# Side-chain preferences of a minibinder against ribosomal protein bL9

The binder covered one face of a long helix in the large ribosomal subunit protein bL9 from Buchnera aphidicola, together with a neighboring loop and strand. This face mixed aliphatic side chains and a tyrosine with polar and positively charged groups.

Target sequence: MKIILLKDIQNLGKFGNIITVKSGYARNYLIPYGMALFANKENIQNLQNKKQDVQIKEIIKIKNSYLRIRKIKEKTPIVIFSKASKKGKLFGSIGLKEILNAITGLGIKIKKNELIIRDGLIRNLGNYNIIFQPHKEVSCYIAIKILSR

Starting minibinder, 92 residues: GSSIFEEIFDAPDEDLAIVFMALAKRFRNPDLAIRIIILLFKQGGGKPGDSTEPFFSFYNNGDPSEEEVYEFFDEDFFDFLEEVIKRLRRRR

All structures were modeled, so every effect on binding is a prediction rather than a measurement.

At the start, binder helices 2 and 3 lay against the target helix around Ile59, binder helix 1 met target Tyr66 and Leu67, and a binder loop ran along target Glu137 to Tyr141. Each design introduced mutations into the incumbent, the best binder so far, and was compared with it.

## The target helix and its neighboring strand

The first design carried Phe20→Ala, and its predicted affinity fell far below that of the starting binder. Phe20, in binder helix 2, had rested against target Gln55, Ile56 and Ile59. With alanine there, the binder could not be placed reliably on the target. A methyl group probably left too much of this largely hydrophobic patch uncovered, and Phe20 was retained.

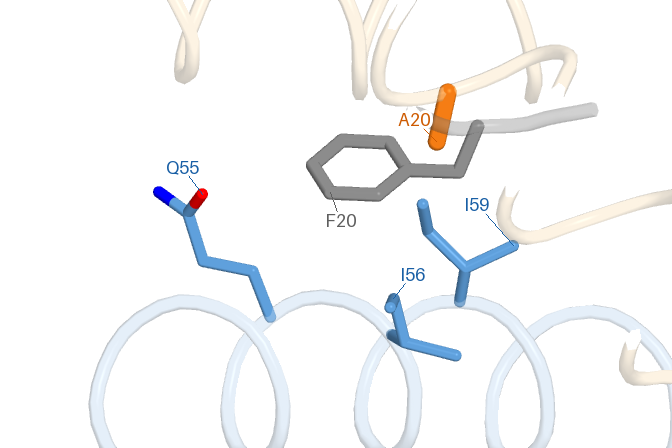
Phe20→Ala beside target Gln55, Ile56 and Ile59, with the old side chain in gray, the new one in orange and target residues in blue. Here and below, any dashes link polar atoms that lie close in one sampled model; the description keeps to bonds found in a majority of the models.

When Phe9→Trp was tried, modeled binding dropped. At this site in binder helix 1, either ring lay against target Tyr66 and Leu67, and the backbone kept its hydrogen bond to target Lys63. Elsewhere, binder Pro54 lost contact with target Ile69. The larger indole thus found no new partner and may have disturbed the fit. The mutation was discarded.

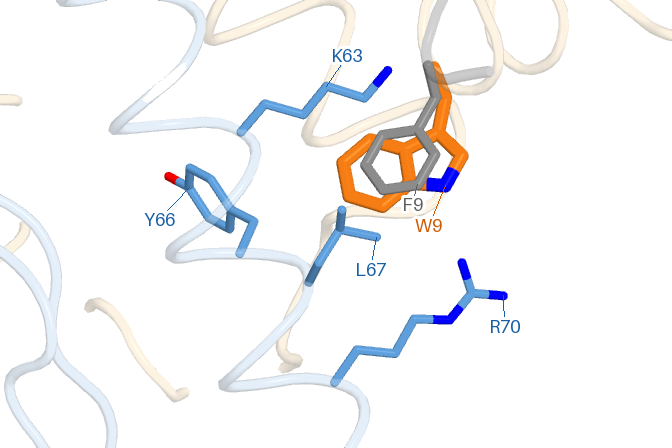
Phe9→Trp beside target Lys63, Tyr66, Leu67 and Arg70.

What Ile34→Gln and Phe55→Tyr together produced was tighter predicted binding. In binder helix 3, Gln34 lay against target Gln55 and Ile59 as isoleucine had. In the binder loop, Phe55 had contacted target Ser139, Cys140 and Tyr141 and shared a main-chain hydrogen bond with Ser139, whereas Tyr55 only grazed that serine. Backbone hydrogen bonds from binder Phe9 to target Lys63 and from binder Gly45 to target Arg70 also disappeared, as did the contact of binder Pro54 with target Tyr66. These losses did not explain the gain, and neither mutation was tested alone. Both entered the new incumbent.

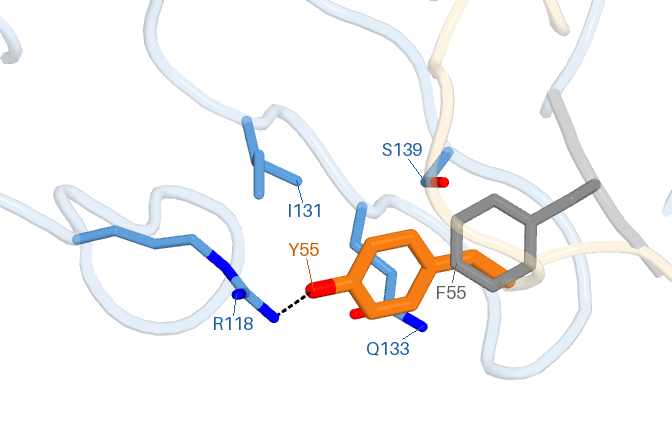
Phe55→Tyr with target Arg118, Ile131, Gln133 and Ser139, the old binder superimposed on the new pose.

With Phe9→Lys and Leu16→His installed, the binder was predicted to be far inferior, and it had no dependable placement on the target. In the incumbent, Phe9 had contacted target Tyr66, Leu67 and Arg70, while Leu16 in binder helix 2 leaned on target Lys63. Both mutations made hydrophobic contact residues more polar, and the new lysine may also have been repelled by the nearby basic groups. Their effects could not be separated, and neither was kept.

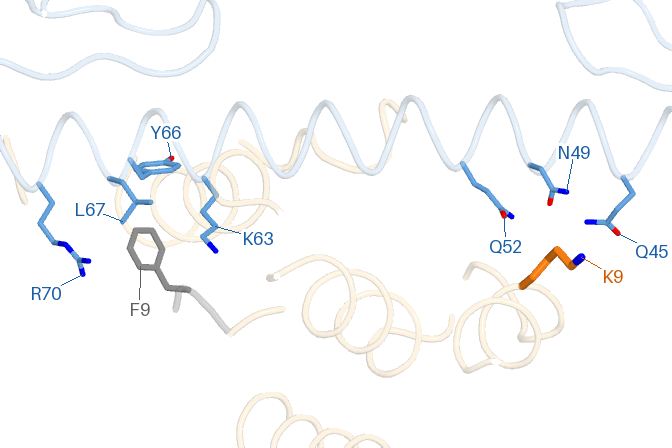
Phe9→Lys overlaid on the earlier design's pose, with target residues including Lys63, Tyr66, Leu67 and Arg70.

## Binder helix 3 and the following loop

The next design combined Lys42→Gln with Glu53→Asp, and its computed affinity was about level with the incumbent's. In binder helix 3, Lys42 had only brushed target Tyr66, whereas Gln42 lay against it and formed a hydrogen bond. In the binder loop, Glu53 had marginal contact with target Tyr141, whereas Asp53 hydrogen-bonded to that residue's backbone and formed a salt bridge with target Lys73. The cost of stripping water from these polar groups may have offset the new interactions. The incumbent stood.

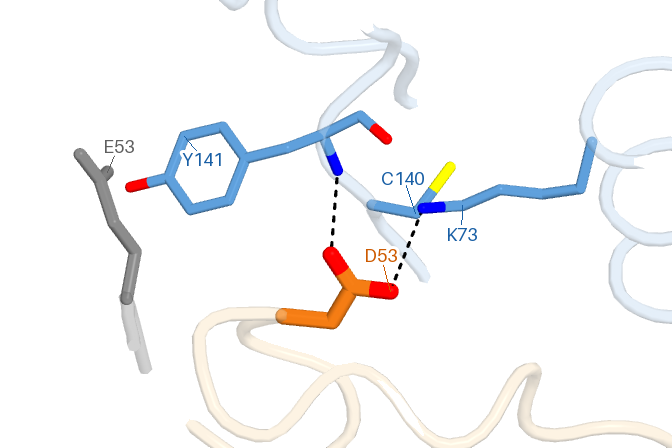
Glu53→Asp with target Lys73, Cys140 and Tyr141, the old binder superimposed on the new pose.

Phe41→Trp was tried, and binding fell steeply in the model. From binder helix 3, Phe41 had reached target Ile59, Lys63 and Tyr66, in the middle of the covered face. The tryptophan variant yielded no trustworthy arrangement of the complex, suggesting that a fused ring system was too bulky to fit between the helices. It was not carried forward.

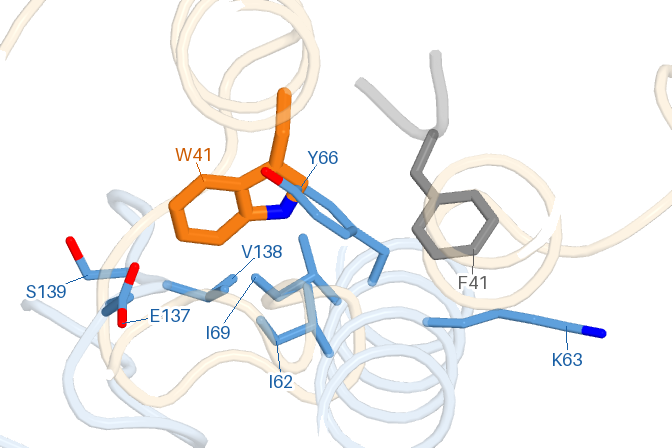
Phe41→Trp overlaid on the earlier design's pose, with target residues including Ile62, Lys63, Tyr66 and Ile69.

## Around the end of binder helix 1

What Phe9→Leu yielded was stronger predicted binding. Leucine preserved the ring's contacts with target Tyr66, Leu67 and Arg70, and binder Phe41 gained a contact with target Ile62. Taken with the tryptophan result at position 9, this suggested that a smaller hydrophobic group covered the site adequately while letting the rest of the binder settle. The Leu9 design became the incumbent.

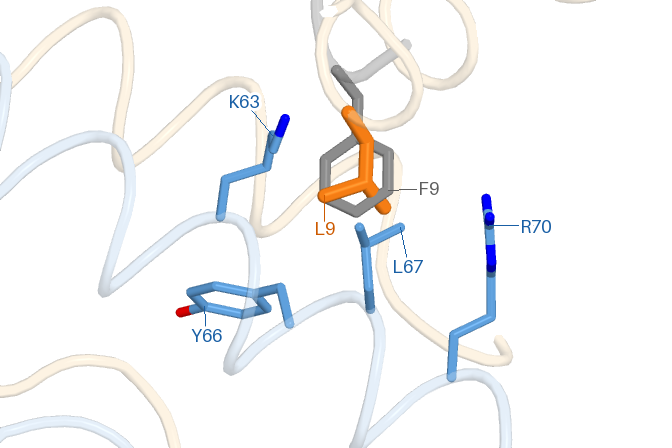
Phe9→Leu beside target Lys63, Tyr66, Leu67 and Arg70.

With Pro12→Ser in place, the binder was predicted to be roughly equivalent. Either residue, in the loop between binder helices 1 and 2, made only glancing contact with target Lys63. Binder Leu16 picked up a contact with target Ile60, and binder Arg35 a salt bridge with target Glu137, without evident benefit. The loop apparently did not depend on proline's rigidity, but the mutation was not adopted.

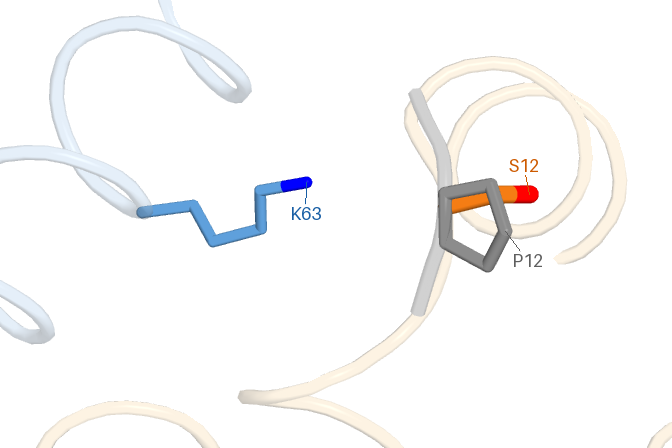
Pro12→Ser beside target Lys63.

Another design brought together Asp10→Glu, Ala11→Glu and Lys47→Leu. Relative to the incumbent, its predicted affinity was greatly lowered, and its position on the target was uncertain. Binder Asp10, in helix 1, had formed a salt bridge with target Arg70, and the backbone of the adjacent binder loop residue Ala11 had hydrogen-bonded to target Lys63. Lys47, in a later binder loop, had no consistent partner. Longer acidic side chains may have upset the geometry at the end of helix 1, although no single mutation could be blamed. All three were dropped.

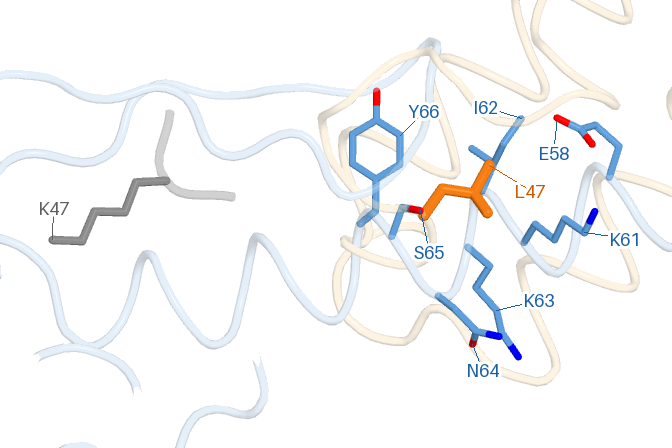
Lys47→Leu overlaid on the earlier design's pose, with target residues including Glu58, Lys61, Ile62 and Tyr66.

## Along the target helix from Gln55 to Arg70

Pro30→Ser, Phe41→Leu and Gly45→Met were tried together, and modeled binding rose. All three lay in binder helix 3. Pro30 had only skimmed target Gln52 and Gln55, whereas Ser30 hydrogen-bonded to Gln55 through both backbone and side chain. Binder Leu41 kept contact with target Lys63 and Tyr66 but gave up Ile59 and Ile62. Where binder Gly45 had scarcely reached target Tyr66 and Arg70, methionine lay across both and also met Ile69. Binder Met21 additionally gained contact with target Ile56.

Better contacts at the two ends of the helix plausibly contributed, with serine suiting a polar amide and flexible methionine covering nonpolar surface that glycine could not. The individual contributions were unresolved, and all three mutations passed into the incumbent.

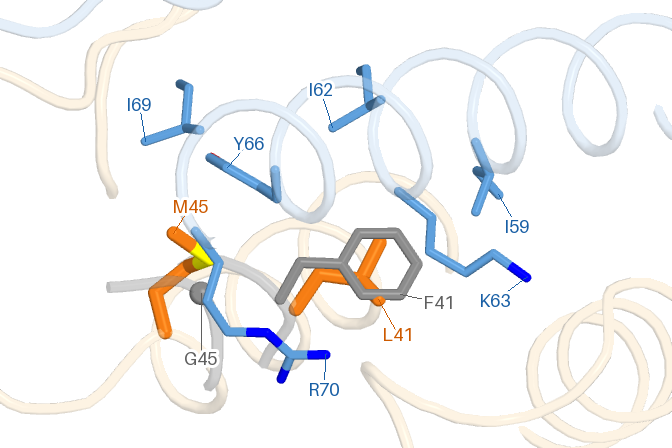
Phe41→Leu and Gly45→Met beside target Ile59, Ile62, Lys63, Tyr66, Ile69 and Arg70.

What Leu9→Tyr produced was weaker predicted binding. In this incumbent, Leu9 rested only on target Leu67. Tyrosine also reached target Tyr66 and Arg70 and hydrogen-bonded to the Tyr66 backbone. However, binder Met45 lost its contact with target Arg70, and the hydrogen bond from binder Gln34 moved from the side chain of target Gln55 to its backbone. As with tryptophan, a large ring here seemed to cost contacts elsewhere. Leu9 stayed.

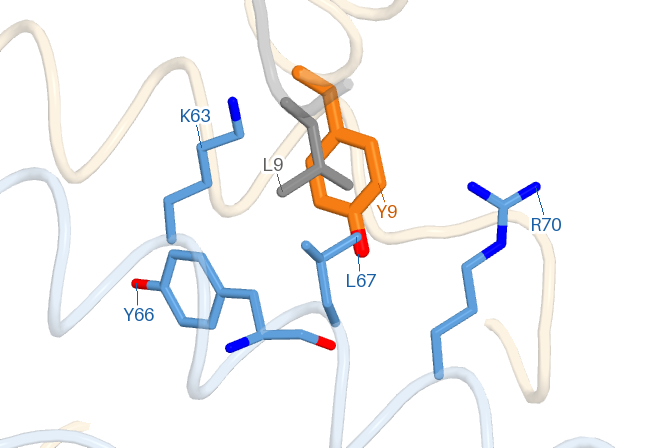
Leu9→Tyr beside target Lys63, Tyr66, Leu67 and Arg70.

## The binder's loop, helix 4 and helix 2

With Tyr59→Leu and Glu66→Lys installed, the binder was computed to be much poorer, and no well-defined complex emerged. Neither binder Tyr59, in the loop, nor binder Glu66, in helix 4, had held a persistent contact with the target, so the contacts did not explain the result. An effect on the binder's own fold or charge was possible. Both mutations were rejected.

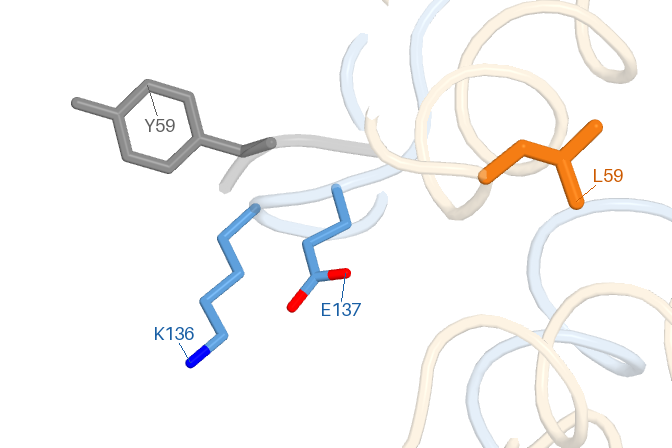
Tyr59→Leu overlaid on the earlier design's pose, with target Lys136 and Glu137.

In the design carrying Phe20→Ile, predicted affinity was sharply lowered relative to the incumbent. Binder Phe20 had spanned target Gln52, Gln55, Ile56 and Ile59, whereas isoleucine made no lasting contact. The binder shifted, its Leu16 leaving target Ile59 and its Met21 leaving target Gln52 and Ile56. Together with the alanine result, this implied that hydrophobicity alone was insufficient and that the site needed the reach and flat face of the ring. Phe20 was kept.

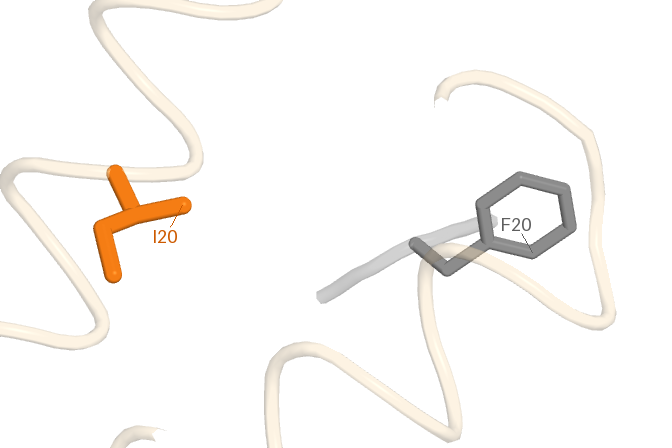
Phe20→Ile with the old binder superimposed on the new pose and no target residue near enough to be drawn.

When Phe58→Arg was tried, modeled binding held about steady. Both side chains at this binder loop position made only slight contact with target Glu137, and arginine formed no salt bridge despite its complementary charge. The position was probably too peripheral to matter much, and the incumbent was unchanged.

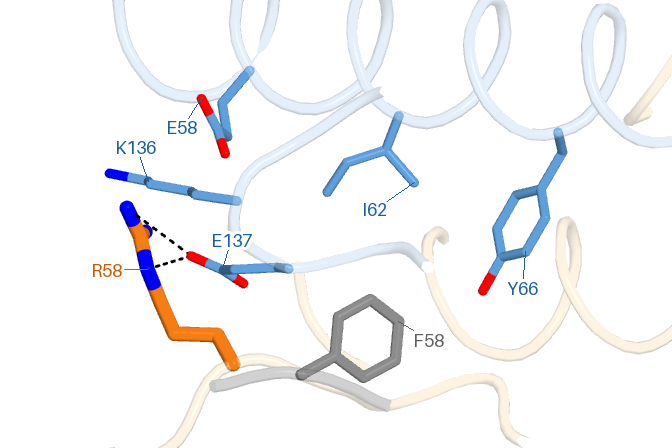
Phe58→Arg with target Glu58, Ile62, Tyr66, Lys136 and Glu137.

What Leu16→Val gave was essentially unaltered predicted binding. Leucine in binder helix 2 had contacted target Ile59 and Lys63, while valine contacted target Ile60 and Lys63. Binder Met21 also lost touch with target Gln52. Trading one isoleucine partner for its neighbor appeared to be an even exchange, and Leu16 remained.

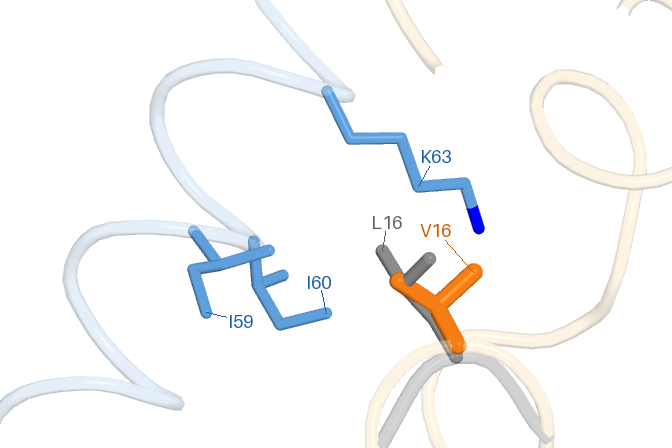
Leu16→Val beside target Ile59, Ile60 and Lys63.

## The whole interface

The best design overall carried Phe9→Leu, Pro30→Ser, Ile34→Gln, Phe41→Leu, Gly45→Met and Phe55→Tyr. It was predicted to bind far better than the starting binder, and its interface was modeled with confidence.

Final sequence: GSSIFEEILDAPDEDLAIVFMALAKRFRNSDLAQRIIILLLKQGMGKPGDSTEPYFSFYNNGDPSEEEVYEFFDEDFFDFLEEVIKRLRRRR

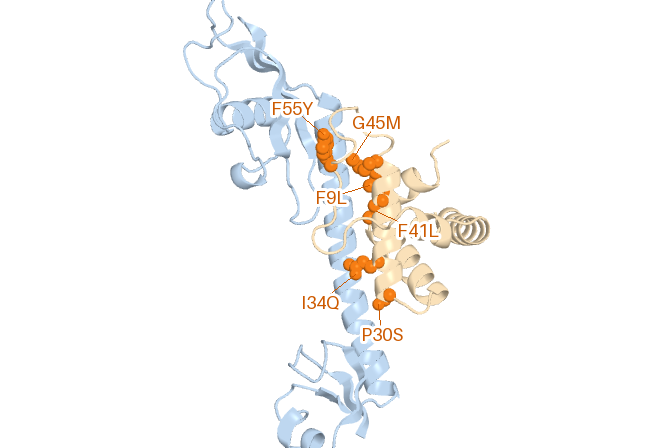
The final complex, with the target in pale blue, the binder in pale orange and side chains that differ from the start as orange spheres.

The predictions favored a hydrophobic strip of well-sized side chains along the target helix. The clearest preference was for phenylalanine at binder position 20, over target Ile56 and Ile59. At binder position 9, beside target Leu67, leucine was preferred to the aromatic residues tested, while binder position 16 accepted leucine or valine. Binder Ile37, Ile38, Leu41 and Met45 continued the strip from target Ile59 to Arg70, although the isoleucines were never varied and the other two were favored only as part of a combination.

Polar partners bordered this strip in the favored model. Binder Ser30, Asp31 and Gln34 hydrogen-bonded to target Gln55, and binder Asp10, Asp13 and Asp31 paired with target Arg70, Lys63 and Lys51, respectively. None of these positions was tested alone, and additional salt bridges at the periphery brought no clear predicted gain.

The predictions disfavored replacing the binder's Phe20 with a small or β-branched residue, placing tryptophan at position 41, and placing tryptophan or tyrosine at position 9. Combined mutations also argued for caution with polar residues at binder positions 9 and 16, with glutamates at 10 and 11, and even with changes at positions lacking steady target contact. Overall, the models appeared to favor side chains that fitted alongside their neighbors over those that merely added contacts.